# Fitting an antibody Fv to a helix end on a bacterial N-acetyltransferase

The site on this bacterial N-acetyltransferase posed a mixed chemical problem. Charged and polar side chains crowded the end of a helix, beside leucines and an isoleucine on neighboring strands and loops. A binder had to replace the hydrogen bonds of displaced water on one side while fitting a greasy surface on the other.

Target sequence: MKIFETQRLILRELKIEDISSLFQILNDKDTMSYYPSTYDISGVTKWIEKNMNSYRENGFGLWAVLLKKNNQFIGQCGISLQNINGKIVPEIGYHINKNFWNNGYATESAKACLEFGFKNLRLDEIFIHTYIKNIASQRIAEKIGMTKLYEYEKLLIAHNVKWNHVVYSKKC

Starting Fv: VH: QVQLVQSGAELKKPGSSVKVSCKASGYDFTSSPMNWVKQAPGQGLEWIGRIVVAISLTHYNQDFKDKATLTVDKSTNTAYMELSSLRSEDTAVYYCARLLKFSLADWGQGTLVTVSS VL: DIQMTQSPSTLSASVGDRVTITCKASENDYAAFSWYQQKPGKAPKLLIYGASNLQTGVPSRFSGSGSGTDFTLTISSLQPDDFATYYCGQIHRTITTFGQGTKVEVK

A model of the two together, with the target as the first chain:
């Protein structure tokens, strides 16, 4: 189901038929270099199901990002509930297929998701948190008008490692 | 053991308001949305709305958006539903119910609200 | 808005009967489809979640299935405890909708 459009992009709900396209992104080591691991097919299936569940409960989640011109699936972007330093908050997340990097698609979609979150969902504050070495993600947070709040050491429970994360937010 | 304990029965006059409470125990209150359901005498179940407890985000049945207001107090693990401008057709049993696995898995005992002149 | 139509509205049955209740939804979402039992003066009780998954503590004589937009609750051999009203429910795009109910009465 289509949620909204931007100048160049369509955002719609993820569906099971997206497994193959999303796998190309979430199984890719370059795309996932600032994450502790990549996803196999089972992991991507669970990811899509988790987002379908979030649409049902919350009215948002990560959405498929398509190019308007040819309906090509190029990634995902949306809002999810995340535990950031002990508090559950709405966060913008995104992953763009590396063949489409450096075209401003992540910024374009993230900015639109931020506006949707304030206007349509009436959220008061929206966050991004990311590994401190992920400079590209920090740059996107700044470009969509977020302010750096703090850093913290996050325990990545599934991998038993601690990575320093930086937290950005914008208030409505 | 999950428990949802609701406040007691209310007798109200038309035009007044009522606030029904639902105290949750046995699970992480912020991990599951809380729902409210109306059942008028002899009638079926009618969904009023849901609150995403962690961020106080509400979703309402369109028929209730000007009637009901859903809130939570995280410090006491209590959900609230306020009904305004009460009329006789608001006479019903009202349930809170916890959403888990996209179903109403746990229900409060119900609160009878009676509106009579 | 999702429309949920249960049939029948009332069903007369005897202990030991196989009972089938149908719910027709205008949209299907098997993961968010559920069945509830309610006895007079009591809160509803979840029986089936995800269209076919039996909730903990529910007897195995209850089962659920779905095909297209048609969902079915089956009681394989009706017991005295099963005379009650049954509701289907579904979440679609944050909105929860219930069927109108099916009263199962003693014949």
């Amino acid at each position: 189901m289509k949620i909204f459009e931007t100048q160049r992009l369509i955002l719609r709900e993820l569906k099971i038929e997206d497994i193959s396209s999303l796998f190309q992104i979430l199984n890719d080591k370059d795309t996932m270099s600032y994450y502790p691991s990549t996803y196999d097919i089972s992991g991507v299936t669970k990811w899509i199901e988790k987002n379908m569940n979030s649409y049902r409960e919350n009215g948002f989640g990560l959405w498929a990002v398509l190019l308007k011109k040819n309906n090509q699936f190029i990634g995902q972007c949306g809002i999810s509930l995340q535990n950031i330093n002990g508090k559950i908050v709405p966060e913008i997340g995104y992953h763009i297929n590396k063949n489409f990097w450096n075209n401003g698609y992540a910024t374009e979609s993230a900015k639109a998701c931020l506006e949707f979150g304030f206007k349509n969902l009436r959220l008061d504050e929206i966050f991004i948190h990311t590994y401190i070495k992920n400079i590209a993600s920090q740059r996107i947070a700044e470009k969509i008008g977020m302010t750096k709040l703090y850093e913290y050491e996050k325990l990545l429970i599934a991998h038993n490692v601690k990575w320093n994360h930086v937290v950005y937010s914008k208030k409505c | 053991q999950v428990q949802l304990v609701q406040s007691g029965a209310e007798l109200k006059k038309p035009g007044s308001s009522v606030k029904v409470s639902c105290k949750a125990s046995g699970y992480d209150f912020t991990s599951s949305p809380m729902n409210w359901v109306k059942q008028a005498p002899g009638q079926g179940l009618e969904w009023i709305g849901r609150i995403v407890v962690a961020i106080s985000l509400t979703h309402y049945n369109q028929d209730f958006k000007d009637k009901a207001t859903l809130t939570v107090d995280k410090s006491t693990n209590t959900a609230y539903m306020e009904l305004s401008s009460l009329r006789s057709e608001d006479t019903a049993v009202y349930y809170c119910a916890r959403l888990l696995k996209f179903s109403l898995a746990d229900w409060g005992q119900g609160t009878l609200v009676t509106v009579s002149s | 808005d999702i429309q949920m139509t249960q049939s029948p509205s009332t069903l007369s049955a005897s202990v030991g009967d196989r009972v089938t209740i149908t719910c027709k939804a205008s949209e299907n979402d098997y993961a968010a489809f559920s069945w509830y039992q309610q006895k007079p003066g009591k809160a509803p009780k979840l029986l089936i979640y995800g269209a076919s998954n039996l909730q903990t503590g529910v007897p195995s004589r209850f089962s659920g299935s779905g095909s297209g937009t048609d969902f079915t609750l089956t009681i394989s051999s009706l017991q005295p405890d099963d005379f009650a009203t049954y509701y289907c429910g579904q979440i679609h795009r944050t909105i929860t909708t219930f069927g109108q109910g099916t009263k199962v009465e003693v014949k």

All structures and rankings here were predicted by a model, and none was measured. Numbering is sequential along each chain; binder residues carry VH or VL, and all others belong to the target.

## The helix end, N53 to N58

The first variant, VL T94S in CDR-L3, ranked lower than the starting design. The threonine had made a backbone-to-backbone hydrogen bond with target R56, whereas serine bonded to the backbones of Y55 and G59. VH I55 and VH L57 picked up contacts with F60 and L121, respectively, but VL D29 no longer lay against R56. The threonine's branched side chain may have helped hold the loop in register with that arginine.

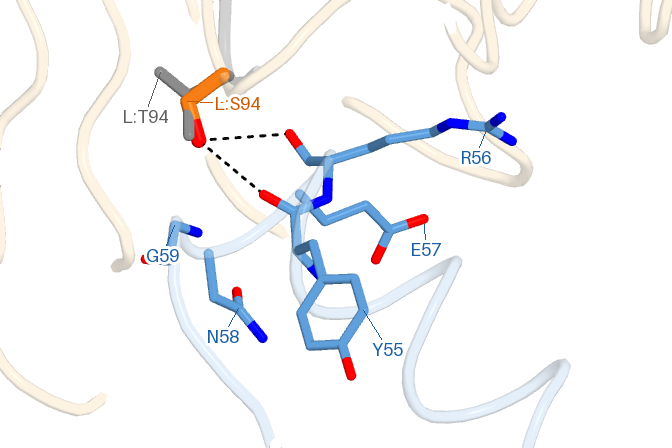
VL T94S beside target Y55 through G59, with the old side chain gray, the new one orange and target residues blue. In every panel, a dashed line is a polar contact in that particular model; some don't hold up in repeat predictions, and the text doesn't count them.

VH P33Y in CDR-H1 ranked higher and became the running best. Proline had rested only against E57. Tyrosine kept that contact, extended across N58 and hydrogen-bonded to it, although VH L57 lost touch with F60. A ring tipped with a hydroxyl probably suited this spot because it could cover the helix surface and still satisfy an amide.

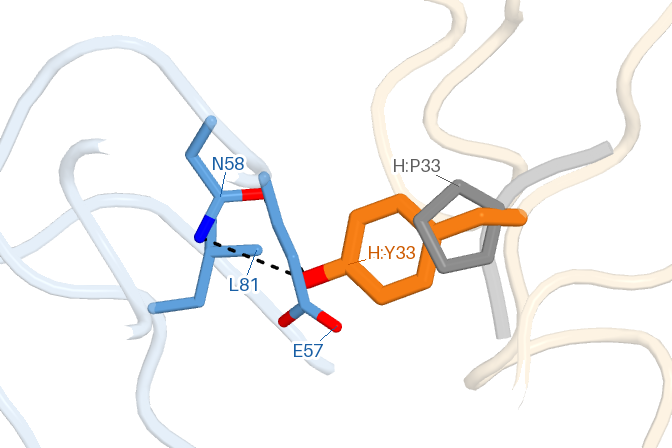
VH P33Y with target E57, N58 and L81.

Changing that tyrosine to aspartate, VH Y33D, lowered the ranking. The N58 contacts disappeared, and the new carboxylate sat close to that of E57. VH R50 gained a hydrogen bond to the E57 backbone, apparently too little to offset the lost coverage and likely repulsion.

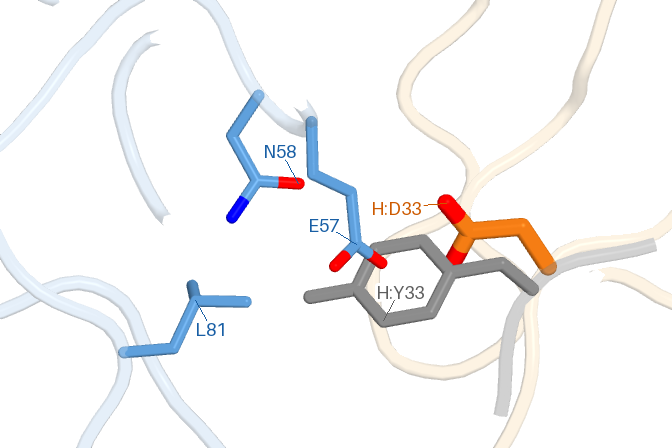
VH Y33D with target E57, N58 and L81.

VL D29A in CDR-L1 also ranked below the running best. Aspartate had lain against R56 and formed a salt bridge with it, while alanine made no consistent contact with the target. VH F102 lost its contact with R56 too, suggesting that the charge pair had helped position the arginine for both chains.

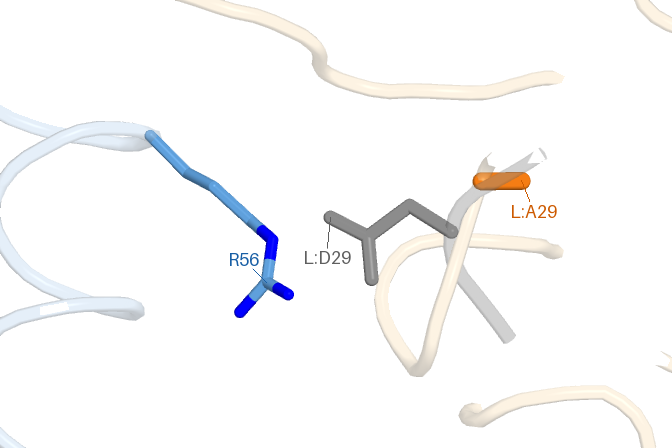
VL D29A with target R56.

The double substitution VH Y33R/VL R93T ranked far lower. In the running best, VH Y33 covered E57 and N58, while VL R93 in CDR-L3 touched M1 and formed a salt bridge with E13. Arginine might have seemed a natural partner for E57, but the model could not place this variant reliably. There were no new contacts to interpret, and neither substitution could be blamed alone.

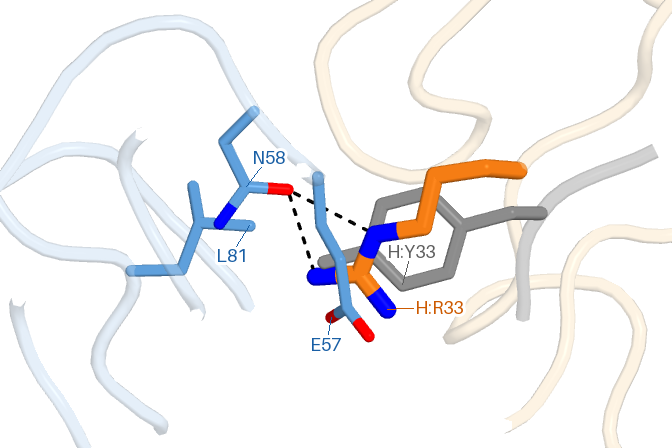
The VH Y33R substitution with target E57, N58 and L81.

VH F102W/VL R93M likewise fell far down the ranking. In CDR-H3, phenylalanine had spanned N53, R56 and E57; tryptophan added a hydrogen bond to N53 and stayed against E57, but left R56. Methionine preserved the M1 contact without the E13 salt bridge, and the backbone bond from VL T94 to R56 also went. Extra bulk, lost charge or both could have been responsible.

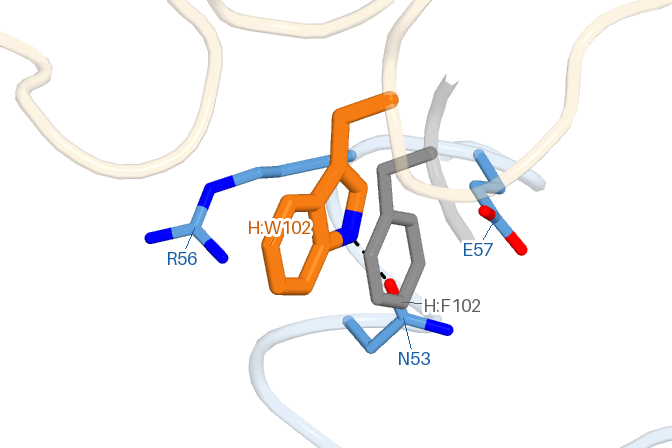
The VH F102W substitution with target N53, R56 and E57.

## CDR-H2 and the surroundings of N58

With VH V52I/A54P, the design ranked higher, and both substitutions were carried forward alongside VH Y33. Valine had by then only grazed E57, N58 and L81, whereas the longer isoleucine settled against N58. Proline kept alanine's contact with I88, and VH H59 now leaned on N58 as well. Better filling and a stiffer loop were both plausible explanations, but the substitutions were never tested apart.

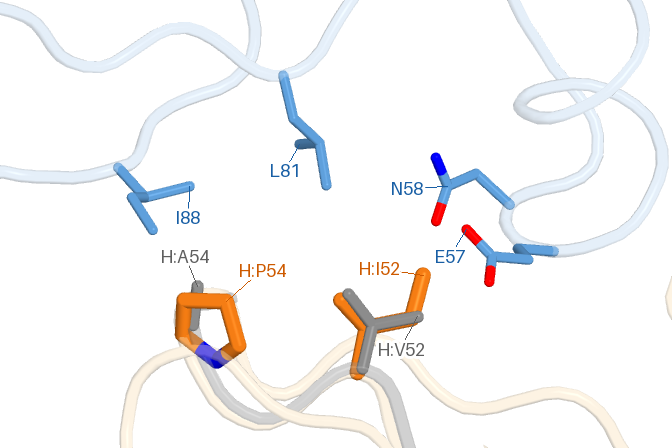
VH V52I/A54P with target E57, N58, L81 and I88.

VH Y33Q/VL R93M ranked far below this new running best. Glutamine hydrogen-bonded to N58 and, like VH R50, to the E57 backbone, but it lacked the ring's broad contact. VH H59 lost both its packing and its backbone bond to N58, and VL M93 again touched M1 without pairing with E13. VH L99 also came away from E57. The new hydrogen bonds evidently did not compensate for these combined losses.

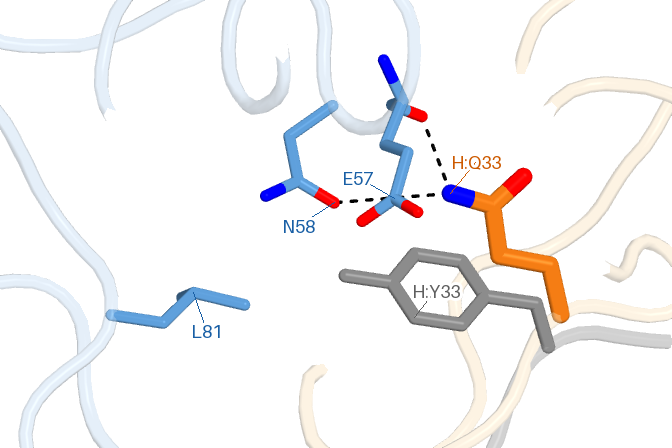
The VH Y33Q substitution with target E57, N58 and L81.

The single substitution VH R50W sent the ranking far lower. This CDR-H2 arginine had only brushed R56 and E57, yet with tryptophan the model found no dependable binding arrangement. Such light contacts did not explain the drop. The indole may have crowded neighboring loops, or the positive charge near E57 may have mattered.

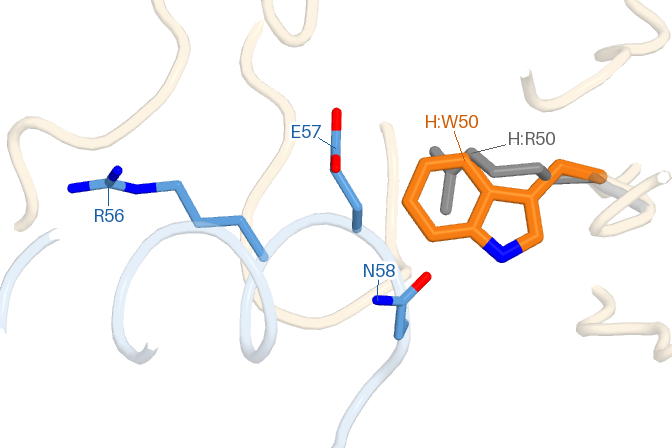
VH R50W near target R56, E57 and N58, with the variant superimposed on the earlier design's pose.

## The hydrophobic flank and the rim of the site

VH S31N/L99I ranked about level with the running best and was not kept. In CDR-H1, asparagine skimmed I88 just as serine had. In CDR-H3, isoleucine made only glancing contact with E57, where leucine had sat firmly. Both positions seemed to tolerate conservative changes, at least in combination.

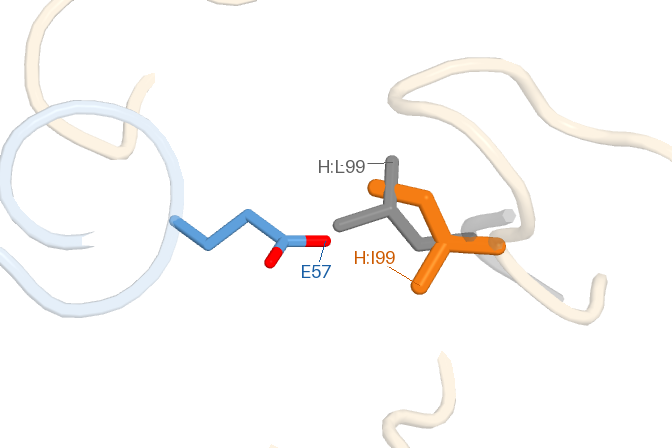
The VH L99I substitution with target E57.

For VH S31Q/L57R, the ranking was far lower. Glutamine reached I88 more fully than serine had, and the arginine in CDR-H2 traded leucine's contact with L123 for packing and a backbone hydrogen bond at L121. VL Y30 also gained a contact with M52. These additions gave no clear account of the result. Placing a charge among leucines may have been costly, though the glutamine could have contributed.

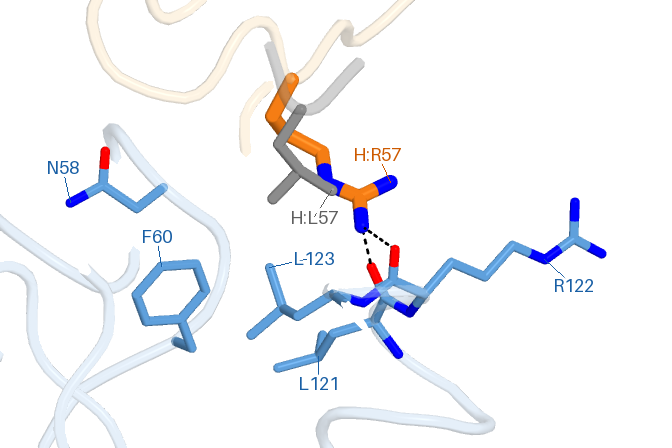
The VH L57R substitution with target N58, F60, L121, R122 and L123.

Shortening a CDR-H2 side chain with VH I55V gave a lower-ranking variant. Isoleucine had rested on L81; valine touched both L81 and P90, and VH L57 gained contact with L121. However, VH H59 stopped packing against N58, hinting that the loop had shifted toward the hydrophobic patch at the expense of the helix end.

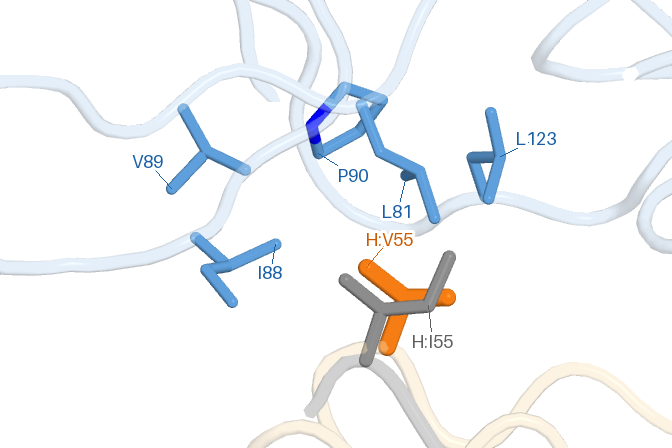
VH I55V with target L81, I88, V89, P90 and L123.

VH I55M, with a longer and more flexible side chain, ranked far lower. It too added P90 to the L81 contact, and it too cost VH H59 its packing against N58. Since both a shorter and a longer hydrophobe did worse, isoleucine's particular shape probably mattered, although the contacts did not show why methionine suffered more.

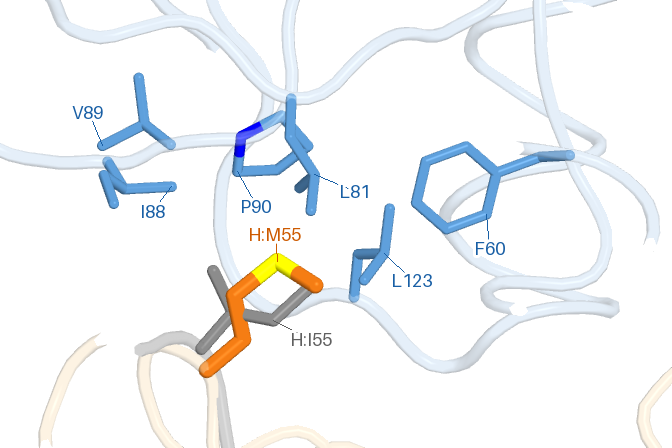
VH I55M with target F60, L81, I88, V89, P90 and L123.

## The helix face and the L121 loop

VH F102S ranked higher and became the running best. Where phenylalanine had simply lain over N53, R56 and E57, serine hydrogen-bonded to each, with a backbone hydrogen bond to E57 in addition. VL I91 also came into contact with E57. The ring had probably covered polar groups without satisfying them, whereas a small hydroxyl offered them a partner and left room for a closer approach.

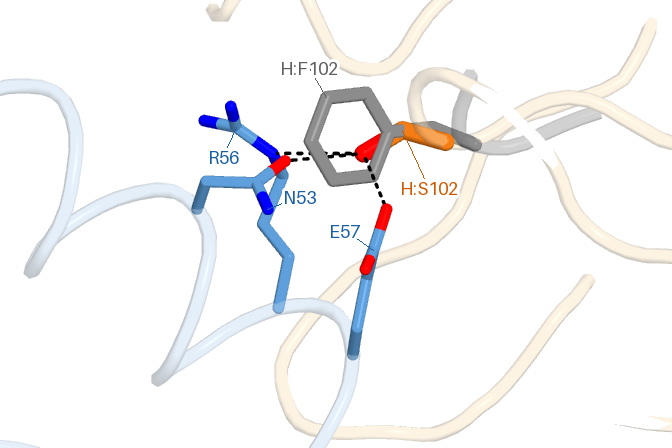
VH F102S with target N53, R56 and E57.

VH L57Y left the ranking essentially unchanged and was not adopted. Tyrosine retained leucine's contact with L123 and added packing and a backbone hydrogen bond at L121. Meanwhile VH Y33 lost contact with E57, and VL D29 no longer lay against R56, so gains at the edge may have been cancelled at the helix. The earlier arginine variant had also bonded to L121, and in neither case did that bond bring a higher ranking.

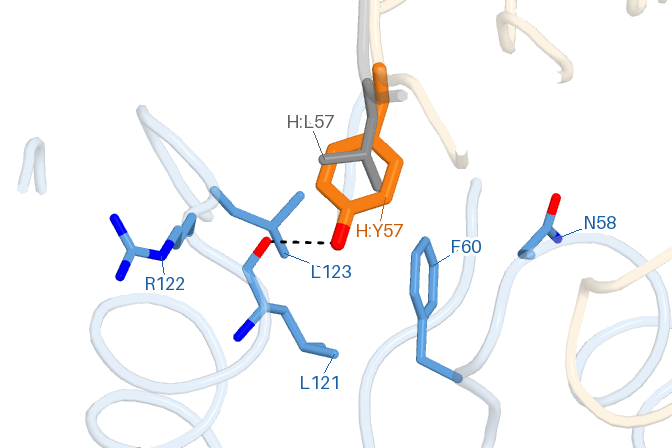
VH L57Y with target N58, F60, L121, R122 and L123.

## What this target wants

The best design overall carried VH P33Y/V52I/A54P/F102S and an unchanged VL. It ranked far higher than the start, with a confidently predicted interface.

Final Fv: VH: QVQLVQSGAELKKPGSSVKVSCKASGYDFTSSYMNWVKQAPGQGLEWIGRIIVPISLTHYNQDFKDKATLTVDKSTNTAYMELSSLRSEDTAVYYCARLLKSSLADWGQGTLVTVSS VL: DIQMTQSPSTLSASVGDRVTITCKASENDYAAFSWYQQKPGKAPKLLIYGASNLQTGVPSRFSGSGSGTDFTLTISSLQPDDFATYYCGQIHRTITTFGQGTKVEVK

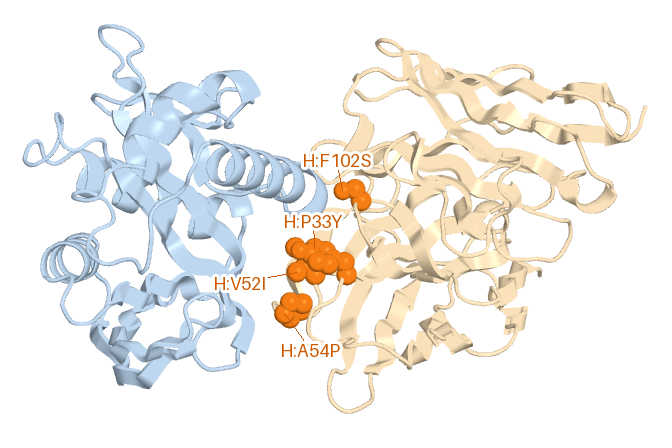
The final complex, with the target pale blue, the binder pale orange and side chains that differ from the start shown as orange spheres.

The predictions favored an interface centered on target R56, E57 and N58. That meant a small hydrogen-bonding serine at VH 102, a tyrosine at VH 33 to cover E57 and bond to N58, and VH I52 and VH H59 closing around N58. On R56, they favored an acidic side chain at VL 29 and threonine at VL 94, with its backbone bond. VL R93 was worth keeping opposite E13, although every variant that removed it also changed VH.

On the hydrophobic flank, the model preferred isoleucine at VH 55 against L81, and VH P54 against I88 when paired with VH I52. It accepted leucine or tyrosine at VH 57 against L123.

The predictions argued against an acid at VH 33, tryptophan at VH 50, a large aromatic at VH 102 and even conservative replacements at VH 55. Extra contacts at the edge of the site did not raise the ranking when they came with a looser fit around the helix end.